# Redesigning an antibody against a Rhodococcus DUF3263 protein

The target was a DUF3263 domain-containing protein from an unclassified Rhodococcus, and the sequence used may represent just one domain of it. The binder was an antibody Fv, made of heavy and light variable domains.

Target sequence: MRNSTEDAMLLDFAAQWEPYGGPEASEIFLRFGIGRGEFRARVHRALIRTGAVDMDINVYRSLLRYATG

Starting antibody: VH: EVQLVESGGGLVQPDGSLRLSCAVSGYSVSSIPLLNWIRQTPGKGLEWVASVYGASNTYYNPSVKGRITISRDGSKNTFYLQMNSLRAEDTAVYYCAKILRGSSSMALDVWGQGTLVTVSS VL: DIQLTQSPSSLSASVGDRVTITCRASKSLKLVSLNYLNWYQQKPGRAPKLLIYAASSLQSGVPSRFSGSGSGTDFTLTISSLQPEDFATYYCQQSANTHWTFGQGTKVEIK

Predicted complex (target, then binder):
Amino acid sequence: MRNSTEDAMLLDFAAQWEPYGGPEASEIFLRFGIGRGEFRARVHRALIRTGAVDMDINVYRSLLRYATG
Amino acid sequence: EVQLVESGGGLVQPDGSLRLSCAVSGYSVSSIPLLNWIRQTPGKGLEWVASVYGASNTYYNPSVKGRITISRDGSKNTFYLQMNSLRAEDTAVYYCAKILRGSSSMALDVWGQGTLVTVSS
Amino acid sequence: DIQLTQSPSSLSASVGDRVTITCRASKSLKLVSLNYLNWYQQKPGRAPKLLIYAASSLQSGVPSRFSGSGSGTDFTLTISSLQPEDFATYYCQQSANTHWTFGQGTKVEIK
Repeated sequence: MRNSTEDAMLLDFAAQWEPYGGPEASEIFLRFGIGRGEFRARVHRALIRTGAVDMDINVYRSLLRYATG
Repeated sequence: EVQLVESGGGLVQPDGSLRLSCAVSGYSVSSIPLLNWIRQTPGKGLEWVASVYGASNTYYNPSVKGRITISRDGSKNTFYLQMNSLRAEDTAVYYCAKILRGSSSMALDVWGQGTLVTVSS
Repeated sequence: DIQLTQSPSSLSASVGDRVTITCRASKSLKLVSLNYLNWYQQKPGRAPKLLIYAASSLQSGVPSRFSGSGSGTDFTLTISSLQPEDFATYYCQQSANTHWTFGQGTKVEIK
């Protein structure tokens, strides 16, 4: 079962900052109340749940690299 | 109320140098994740120049390659644009601006009043 | 680089008119679900003022007669009933990558 709203929020925020090397820990905490490691893990799970169906493949690959690197 | 005020503009000769300052009030410069310089010419409109993300990650328009450096100084609540090897095409009004924090699309919600840089020909 | 083209470059309108301005991007500005397109108003001698962010979100303090719509590559700014204070130049701006670009502007003049 997918929760597209929560996944979209995580992925949009990650996509916003990934070109800058990813969001800073303070920005992650302000938005989601979690640490950088947990944020990356949640982004990874969101990518697995959503896939690249409605996303540019290069954006998807960049987010996957961020989430797993 | 966050305010940004530019200073340091003026007349400079080609190949000269100039440092622009953006004084931040009502908020800590260290708490603003992305700080930016935008310039505007009468004929070319608005052009992004440089950004600093976090403490020291910097991003520049290719048109200013190697001639311009952006930095911040939390102790003075200020960020800077160091401009070297200035050319006629660098003549513009320079604005500093900050992004709208949170779930924004990197929109620039607070701008300074602008400072004019004129490079004599 | 992502190029932004605004239409028209200028227009004349009367107070009370409905005004639409378009912005077309050379690449999609949608990364996941958000569109990275922002609209600004600028009056002579003044800095730009944010009106709309993320294509359709109204900035705090901006009158509700301003609205934004569109997705992907095609975006519209609408002023539902033009007021005297709305005569200005309007710019779109993309923030979908680290190299931000602006449209060339649309000047709205009194008829």

The site on the target was mostly helical. It ran from polar Asp12 and Gln16, past the aromatic rings of Trp17 and Tyr20, and through a loop to Glu27, Leu30 and Arg31.

Antibody residues are labelled heavy or light throughout, and all others belong to the target. Numbering is sequential along each chain and follows no antibody scheme. All structures and effects here are a structural model's predictions, plausible but never checked by experiment. Each mutant was made from the running best, initially the starting antibody, and compared with it.

## Mutant 1: proline in place of heavy Ile99

Heavy Ile99, in CDR-H3, rested against the target's Trp17. Proline in its place was predicted to be neutral. The proline made no lasting contact with the target, suggesting that this bit of packing was dispensable.

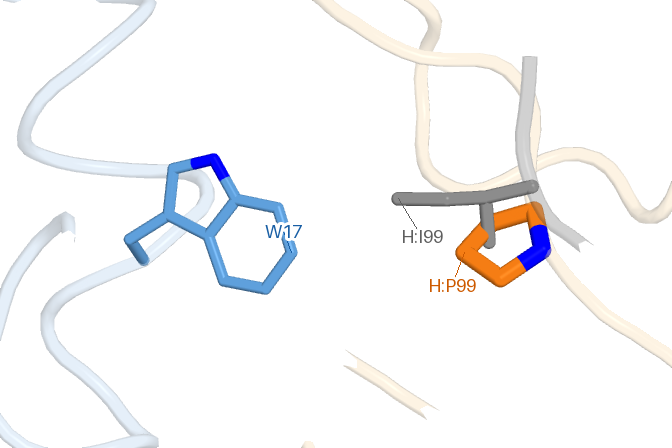
Proline (orange) in place of heavy Ile99 (gray), with the target's Trp17 (blue). These views use one predicted model apiece and draw its polar contacts as dashes; the text follows the consensus of the predictions, so the two can differ.

## Mutant 2: phenylalanine in place of light Leu34

Light Leu34, in CDR-L1, lay against Asp12 and hydrogen-bonded to it through the backbone. With phenylalanine there, computed binding held steady. The same contacts persisted, so the larger ring apparently added little in this setting.

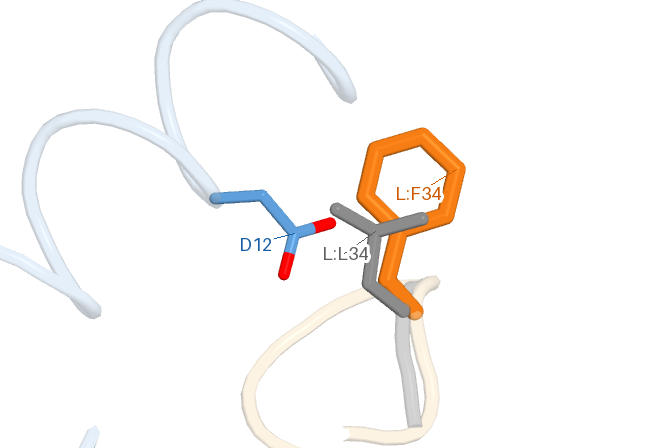
Phenylalanine in place of light Leu34, beside target Asp12.

## Mutant 3: arginine in place of light Asn97

Light Asn97, in CDR-L3, only grazed Tyr20. The prediction for arginine was neutral. Its long, charged side chain found no steady partner, as might be expected at the rim of an interface.

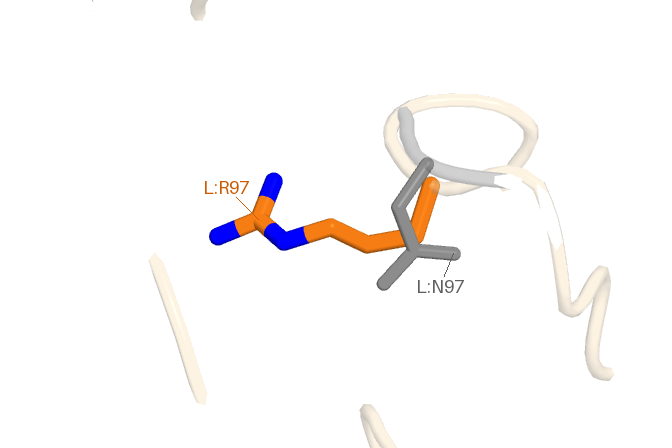
Arginine in place of light Asn97, with no target residue near enough to show.

## Mutant 4: tryptophan in place of light Tyr36

Light Tyr36 touched Gln16 and hydrogen-bonded to the backbone of Asp12. Tryptophan left computed binding about where it was. It kept the packing but lost the hydrogen bond, a loss perhaps offset by a new bond from heavy Ser104 to Arg31.

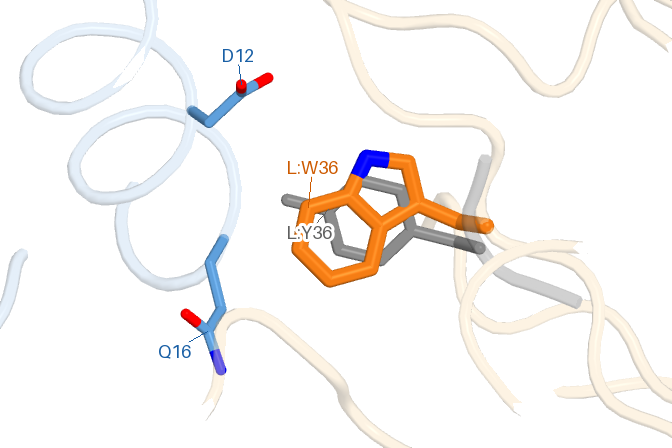
Tryptophan in place of light Tyr36, with target Asp12 and Gln16.

## Mutant 5: replacing heavy Arg101 and light Leu31, Ser33 and Thr98

Lysine went in place of heavy Arg101, which formed a salt bridge with Glu27 and touched Leu30. Prolines replaced light Leu31, which met Ala15, and light Ser33, which hydrogen-bonded to Asp12. Glutamate replaced light Thr98, which lay against Pro19 and Tyr20.

Computed binding went down sharply. The antibody could not be placed reliably, leaving no contacts to interpret. Proline lacks a backbone NH and may have disrupted CDR-L1's hold on Asp12, but no replacement was tested alone.

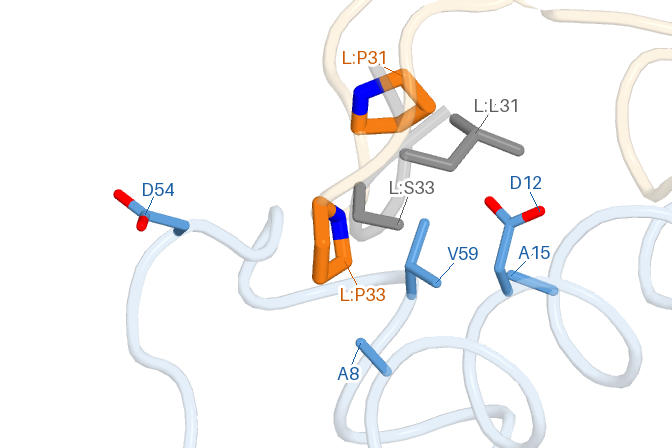
Prolines in place of light Leu31 and Ser33, near target Ala8, Asp12 and Ala15.

## Mutant 6: replacing heavy Tyr53, Arg101 and Met106 and light Val32

Lysine went in place of heavy Tyr53, which packed against Trp17, Tyr20 and Glu24 and bonded to the backbone of Gly22 and Glu24. Proline replaced heavy Met106, which spanned Gln16, Trp17 and Tyr20. Phenylalanines replaced heavy Arg101, the partner of Glu27, and light Val32, which touched Leu11, Asp12 and Met55.

The combination was predicted to be deleterious. Heavy Lys53 gained a salt bridge to Glu24, but heavy Phe101 lost hold of the target and heavy Pro106 reached only Gln16. Light Phe32 traded Asp12 for Ala8 and Thr50, while light Leu34 lost its bond to Asp12. The losses probably outweighed the gains.

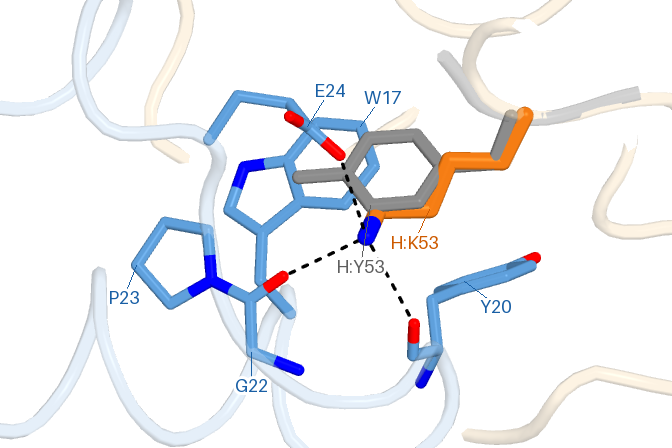
Lysine in place of heavy Tyr53, among target Trp17, Tyr20, Gly22 and Glu24.

## Mutant 7: glutamine in place of heavy Ile99

Heavy Ile99, the neighbour of Trp17, next became glutamine. Computed binding was essentially unchanged. The polar side chain still packed against Trp17, and together with the proline result this suggested a tolerant position.

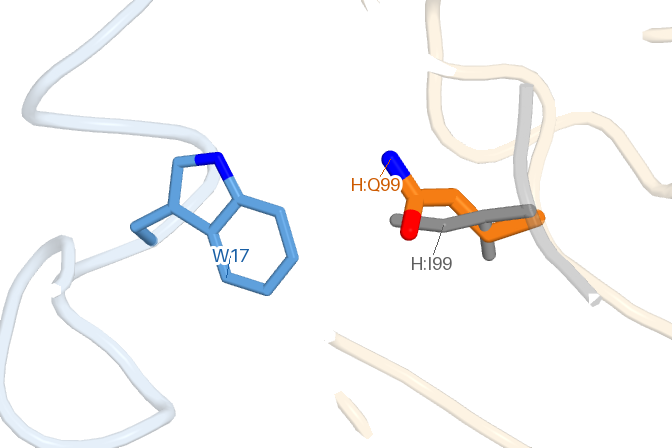
Glutamine in place of heavy Ile99, beside target Trp17.

## Mutant 8: replacing heavy Ala55 and Arg101

This mutant put phenylalanine in place of heavy Ala55, which had no stable target contact, and histidine in place of heavy Arg101, which engaged Glu27 and Leu30. The pair was predicted to be neutral. The phenylalanine found no partner, and the histidine kept only Leu30, while heavy Ser104 gained a hydrogen bond to Arg31. The salt bridge therefore seemed nonessential.

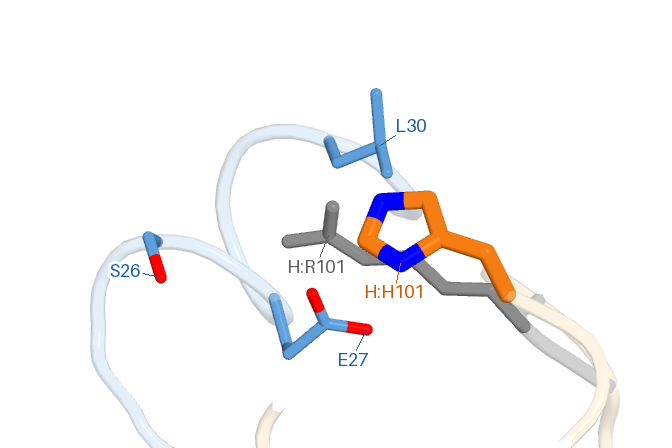
Histidine in place of heavy Arg101, with target Ser26, Glu27 and Leu30.

## Mutant 9: replacing heavy Ser104 and light Val32, Leu34 and Asn97

Leucines went in place of heavy Ser104, whose backbone bonded to Gln16, and light Asn97, at the edge of Tyr20. Alanine replaced light Val32, which contacted Leu11, Asp12 and Met55, and phenylalanine replaced light Leu34 beside Asp12.

Computed binding went far down, and no dependable arrangement of the complex emerged. The phenylalanine had been neutral alone, which pointed to the other replacements or their combination. Shrinking light Val32 may have cost hydrophobic packing.

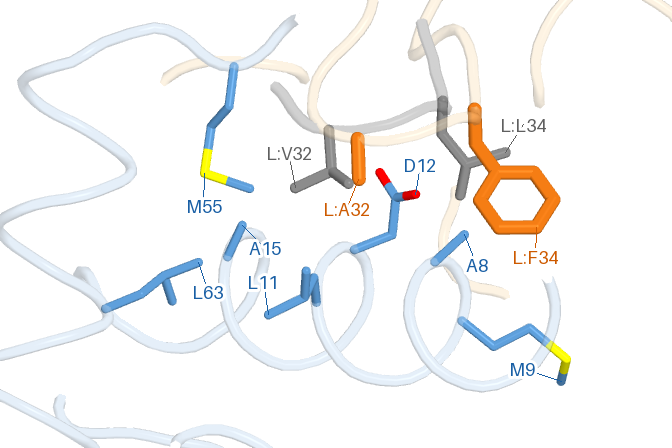
Alanine in place of light Val32 and phenylalanine in place of light Leu34, near target Leu11, Asp12 and Met55.

## Mutant 10: replacing heavy Pro33 and Tyr53

Aspartate went in place of heavy Pro33, which touched Trp17 and Glu27, and phenylalanine in place of heavy Tyr53, which bonded to the target's loop backbone. The predicted effect was neutral.

The aspartate made no steady contact. The phenylalanine kept the ring packing but, lacking a hydroxyl, lost the hydrogen bonds, and heavy Arg101 left Leu30. New contacts may have compensated: heavy Ile32 met Glu24 and Glu27, and the backbone of heavy Gly102 bonded to Arg31.

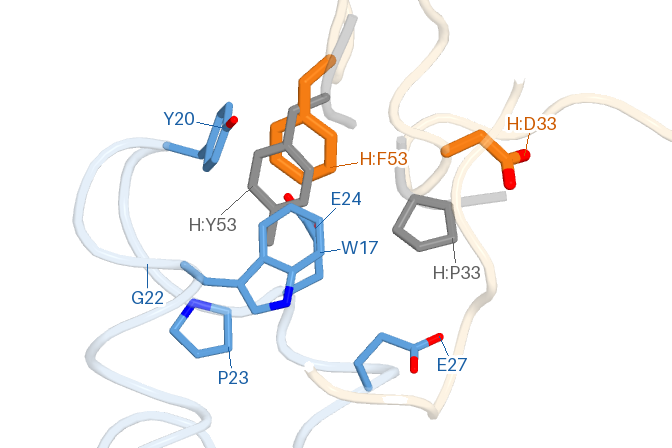
Phenylalanine in place of heavy Tyr53 and aspartate in place of heavy Pro33, with target Trp17, Tyr20, Glu24 and Glu27.

## Mutant 11: replacing heavy Arg101, Gly102 and Met106 and light Val32

Tyrosine replaced the salt-bridging heavy Arg101, and glutamate replaced heavy Gly102, which brushed Arg31. Valine went in place of heavy Met106, which covered Gln16, Trp17 and Tyr20, and asparagine in place of light Val32, next to Leu11, Asp12 and Met55.

This set was predicted to be strongly deleterious. Heavy Tyr101 and Glu102 scarcely reached the target, and heavy Val106 retained only Gln16. Light Asn32 hydrogen-bonded to Asp12 but gave up Leu11. As in mutant 6, lost packing between heavy position 106 and the target's aromatic rings may have contributed.

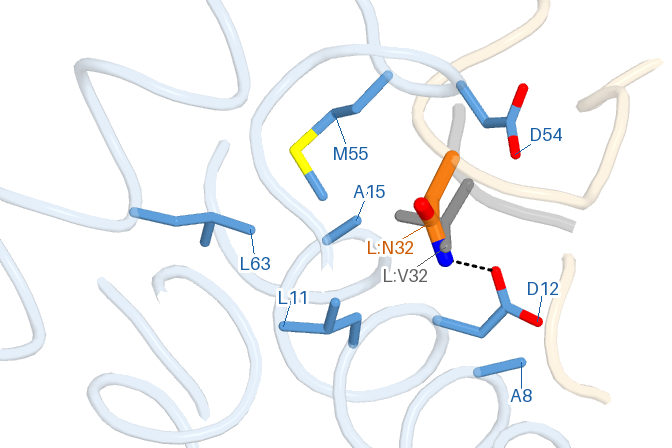
Asparagine in place of light Val32, near target Leu11, Asp12 and Met55.

## Mutant 12: histidine in place of heavy Tyr59

Heavy Tyr59, in CDR-H2, leaned against Tyr20. With histidine in its place, computed binding went up, and this mutant succeeded the starting antibody as the running best. The histidine preserved the packing, while heavy Asn57 gained a hydrogen bond to the backbone of Tyr20. The smaller ring may have let the loop settle closer.

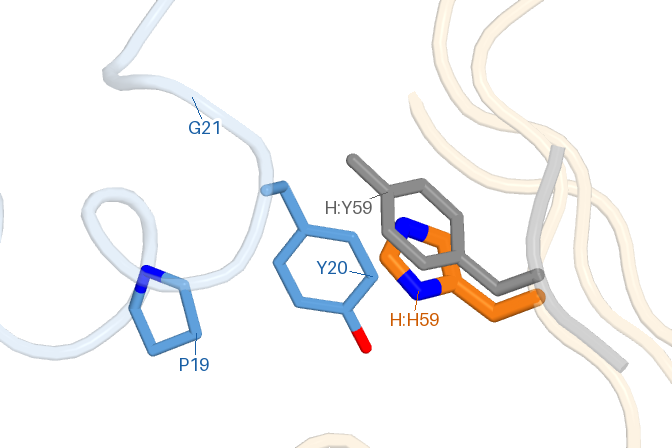
Histidine in place of heavy Tyr59, with target Pro19, Tyr20 and Gly21.

## Mutant 13: tryptophan in place of light Tyr36, alongside heavy His59

In the new running best, light Tyr36 bonded to the backbone and side chain of Asp12 and touched Gln16. Tryptophan was again predicted to be neutral. It kept only the Gln16 packing, while heavy Arg101 lost its salt bridge and light Val32 its backbone bond to Asp12. The contacts did not explain why these losses cost so little.

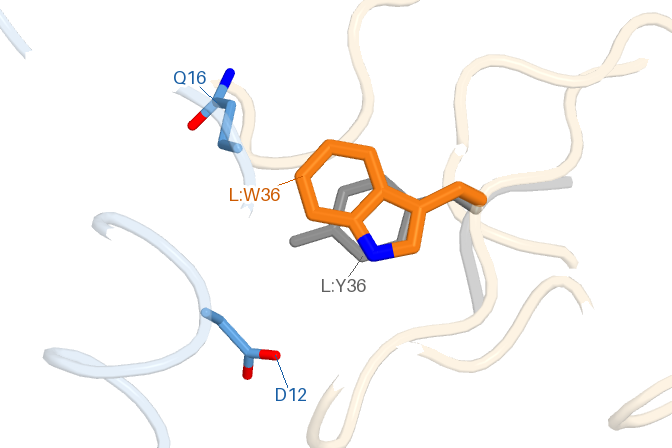
Tryptophan in place of light Tyr36, beside target Asp12 and Gln16.

## Mutant 14: replacing heavy Met106 and light Ser33

Isoleucine went in place of heavy Met106, which lay across Gln16, Trp17 and Tyr20. Glutamate replaced light Ser33, whose backbone and side chain bonded to Asp12. The pair was predicted to be beneficial and joined heavy His59 in the running best.

Heavy Ile106 packed against Trp17 and made a backbone hydrogen bond to Gln16. Light Glu33 kept the backbone bond to Asp12 and reached Ala8. Unlike proline and valine, isoleucine preserved the Trp17 contact, which may have mattered, though either replacement could have supplied the gain.

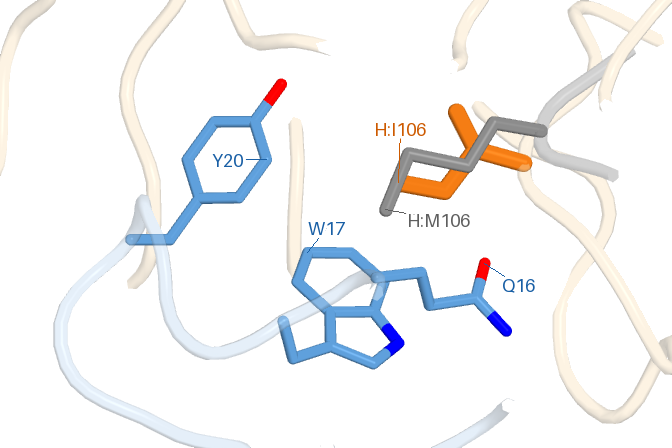
Isoleucine in place of heavy Met106, with target Gln16, Trp17 and Tyr20.

## Mutant 15: replacing heavy Ser104 and Ser105 and light Leu34 and Thr98

Isoleucine went in place of heavy Ser104, whose backbone bonded to Gln16, and glycine in place of heavy Ser105, which skimmed the same residue. Phenylalanine replaced light Leu34 at Asp12, and proline replaced light Thr98 at Pro19 and Tyr20. Computed binding went up, and all four replacements entered the running best.

Heavy Ile104 now packed against Met9, Phe13 and Arg31. Light Phe34 added Ala8 and Met9, while light Pro98 kept the threonine's partners. The CDR-H3 backbone bonds shifted too: heavy Ser103 and Gly105 bonded to Gln16 instead of heavy positions 104 and 106, and heavy Gly102 bonded to Glu27 and Arg31.

Covering the hydrophobic patch around Met9 probably helped, and glycine's flexibility may have let the loop fit. The credit belonged to the group, particularly as the phenylalanine alone had been neutral in the starting antibody.

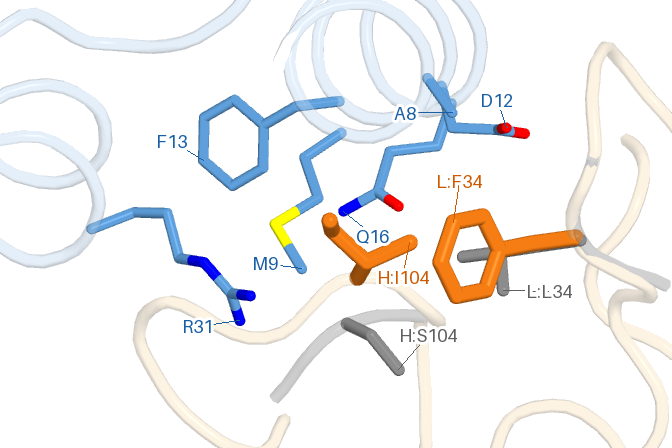
Isoleucine in place of heavy Ser104 and phenylalanine in place of light Leu34, with target Ala8, Met9, Asp12, Phe13 and Arg31.

## Mutant 16: replacing heavy Tyr53 and Gly105 and light Leu31 and Pro98

Lysine went in place of heavy Tyr53, which sat among Trp17, Tyr20 and Glu24, and tryptophan in place of heavy Gly105, which bonded to Gln16. Methionine replaced light Leu31, against Ala15 and Gln16, and leucine replaced light Pro98, against Pro19 and Tyr20.

Computed binding went down steeply. The light replacements kept their contacts, and heavy Lys53 again formed a salt bridge with Glu24. However, heavy Trp105 hardly met Gln16, heavy Ser103 and light Tyr36 lost their bonds to that residue, and heavy Gly102 lost its bond to Arg31. The bulky tryptophan may have distorted CDR-H3, although its effect was not isolated.

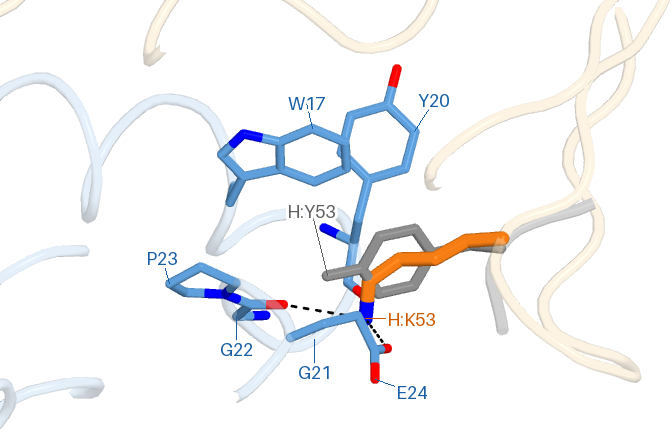
Lysine in place of heavy Tyr53, near target Trp17, Tyr20, Gly22 and Glu24.

## Mutant 17: replacing heavy Gly105 and light Phe34

Asparagine went in place of heavy Gly105, the partner of Gln16, and tyrosine in place of light Phe34, which covered Ala8, Met9 and Asp12. Together they were predicted to be deleterious, and the running best stood.

The tyrosine kept the same contacts, but the asparagine only brushed Gln16. Backbone bonds to Gln16 moved from heavy positions 103 and 105 back to 104 and 106. Serine, tryptophan and asparagine at heavy position 105 had all made little contact, suggesting that the newer loop arrangement depended on glycine.

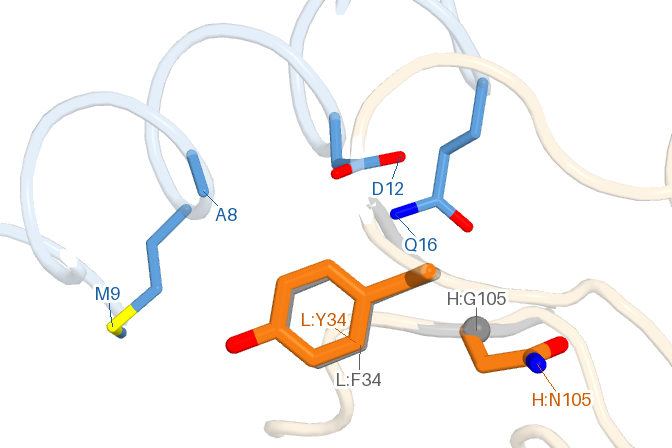
Tyrosine in place of light Phe34 and asparagine in place of heavy Gly105, with target Ala8, Met9, Asp12 and Gln16.

## The best design

Mutant 15 was the best overall, with a confidently modelled interface and computed binding far above that of the starting antibody. It carried heavy His59, Ile104, Gly105 and Ile106, along with light Glu33, Phe34 and Pro98.

Final antibody: VH: EVQLVESGGGLVQPDGSLRLSCAVSGYSVSSIPLLNWIRQTPGKGLEWVASVYGASNTHYNPSVKGRITISRDGSKNTFYLQMNSLRAEDTAVYYCAKILRGSIGIALDVWGQGTLVTVSS VL: DIQLTQSPSSLSASVGDRVTITCRASKSLKLVEFNYLNWYQQKPGRAPKLLIYAASSLQSGVPSRFSGSGSGTDFTLTISSLQPEDFATYYCQQSANPHWTFGQGTKVEIK

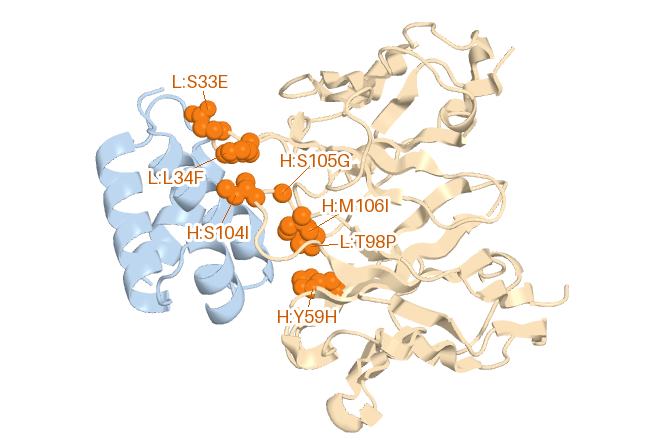
The final complex, with the target in pale blue, the antibody in pale orange and the replaced side chains as orange spheres.

## What this target wants from a binder

Around the target's Trp17 and Tyr20, the predictions favored an aromatic ring at heavy 53, histidine at heavy 59, and a hydrophobic side chain at heavy 106 able to reach Trp17. For the patch around Met9, they favored isoleucine at heavy 104 and phenylalanine at light 34, in a set that included glycine at heavy 105 and proline at light 98.

The polar residues were held largely through the antibody's backbone, with light 32 to 34 gripping Asp12 and CDR-H3 engaging Gln16, Glu27 and Arg31. Loop shape thus appeared to matter more than the heavy Arg101 salt bridge or the light Tyr36 hydroxyl. Heavy 99 and light 97 tolerated the single replacements tried.

The warnings all came from combined replacements and are less certain. The predictions disfavored designs with prolines at light 31 and 33, lysine at heavy 53, proline or valine at heavy 106, or a replacement for light Val32. Once glycine occupied heavy 105, they favored keeping it.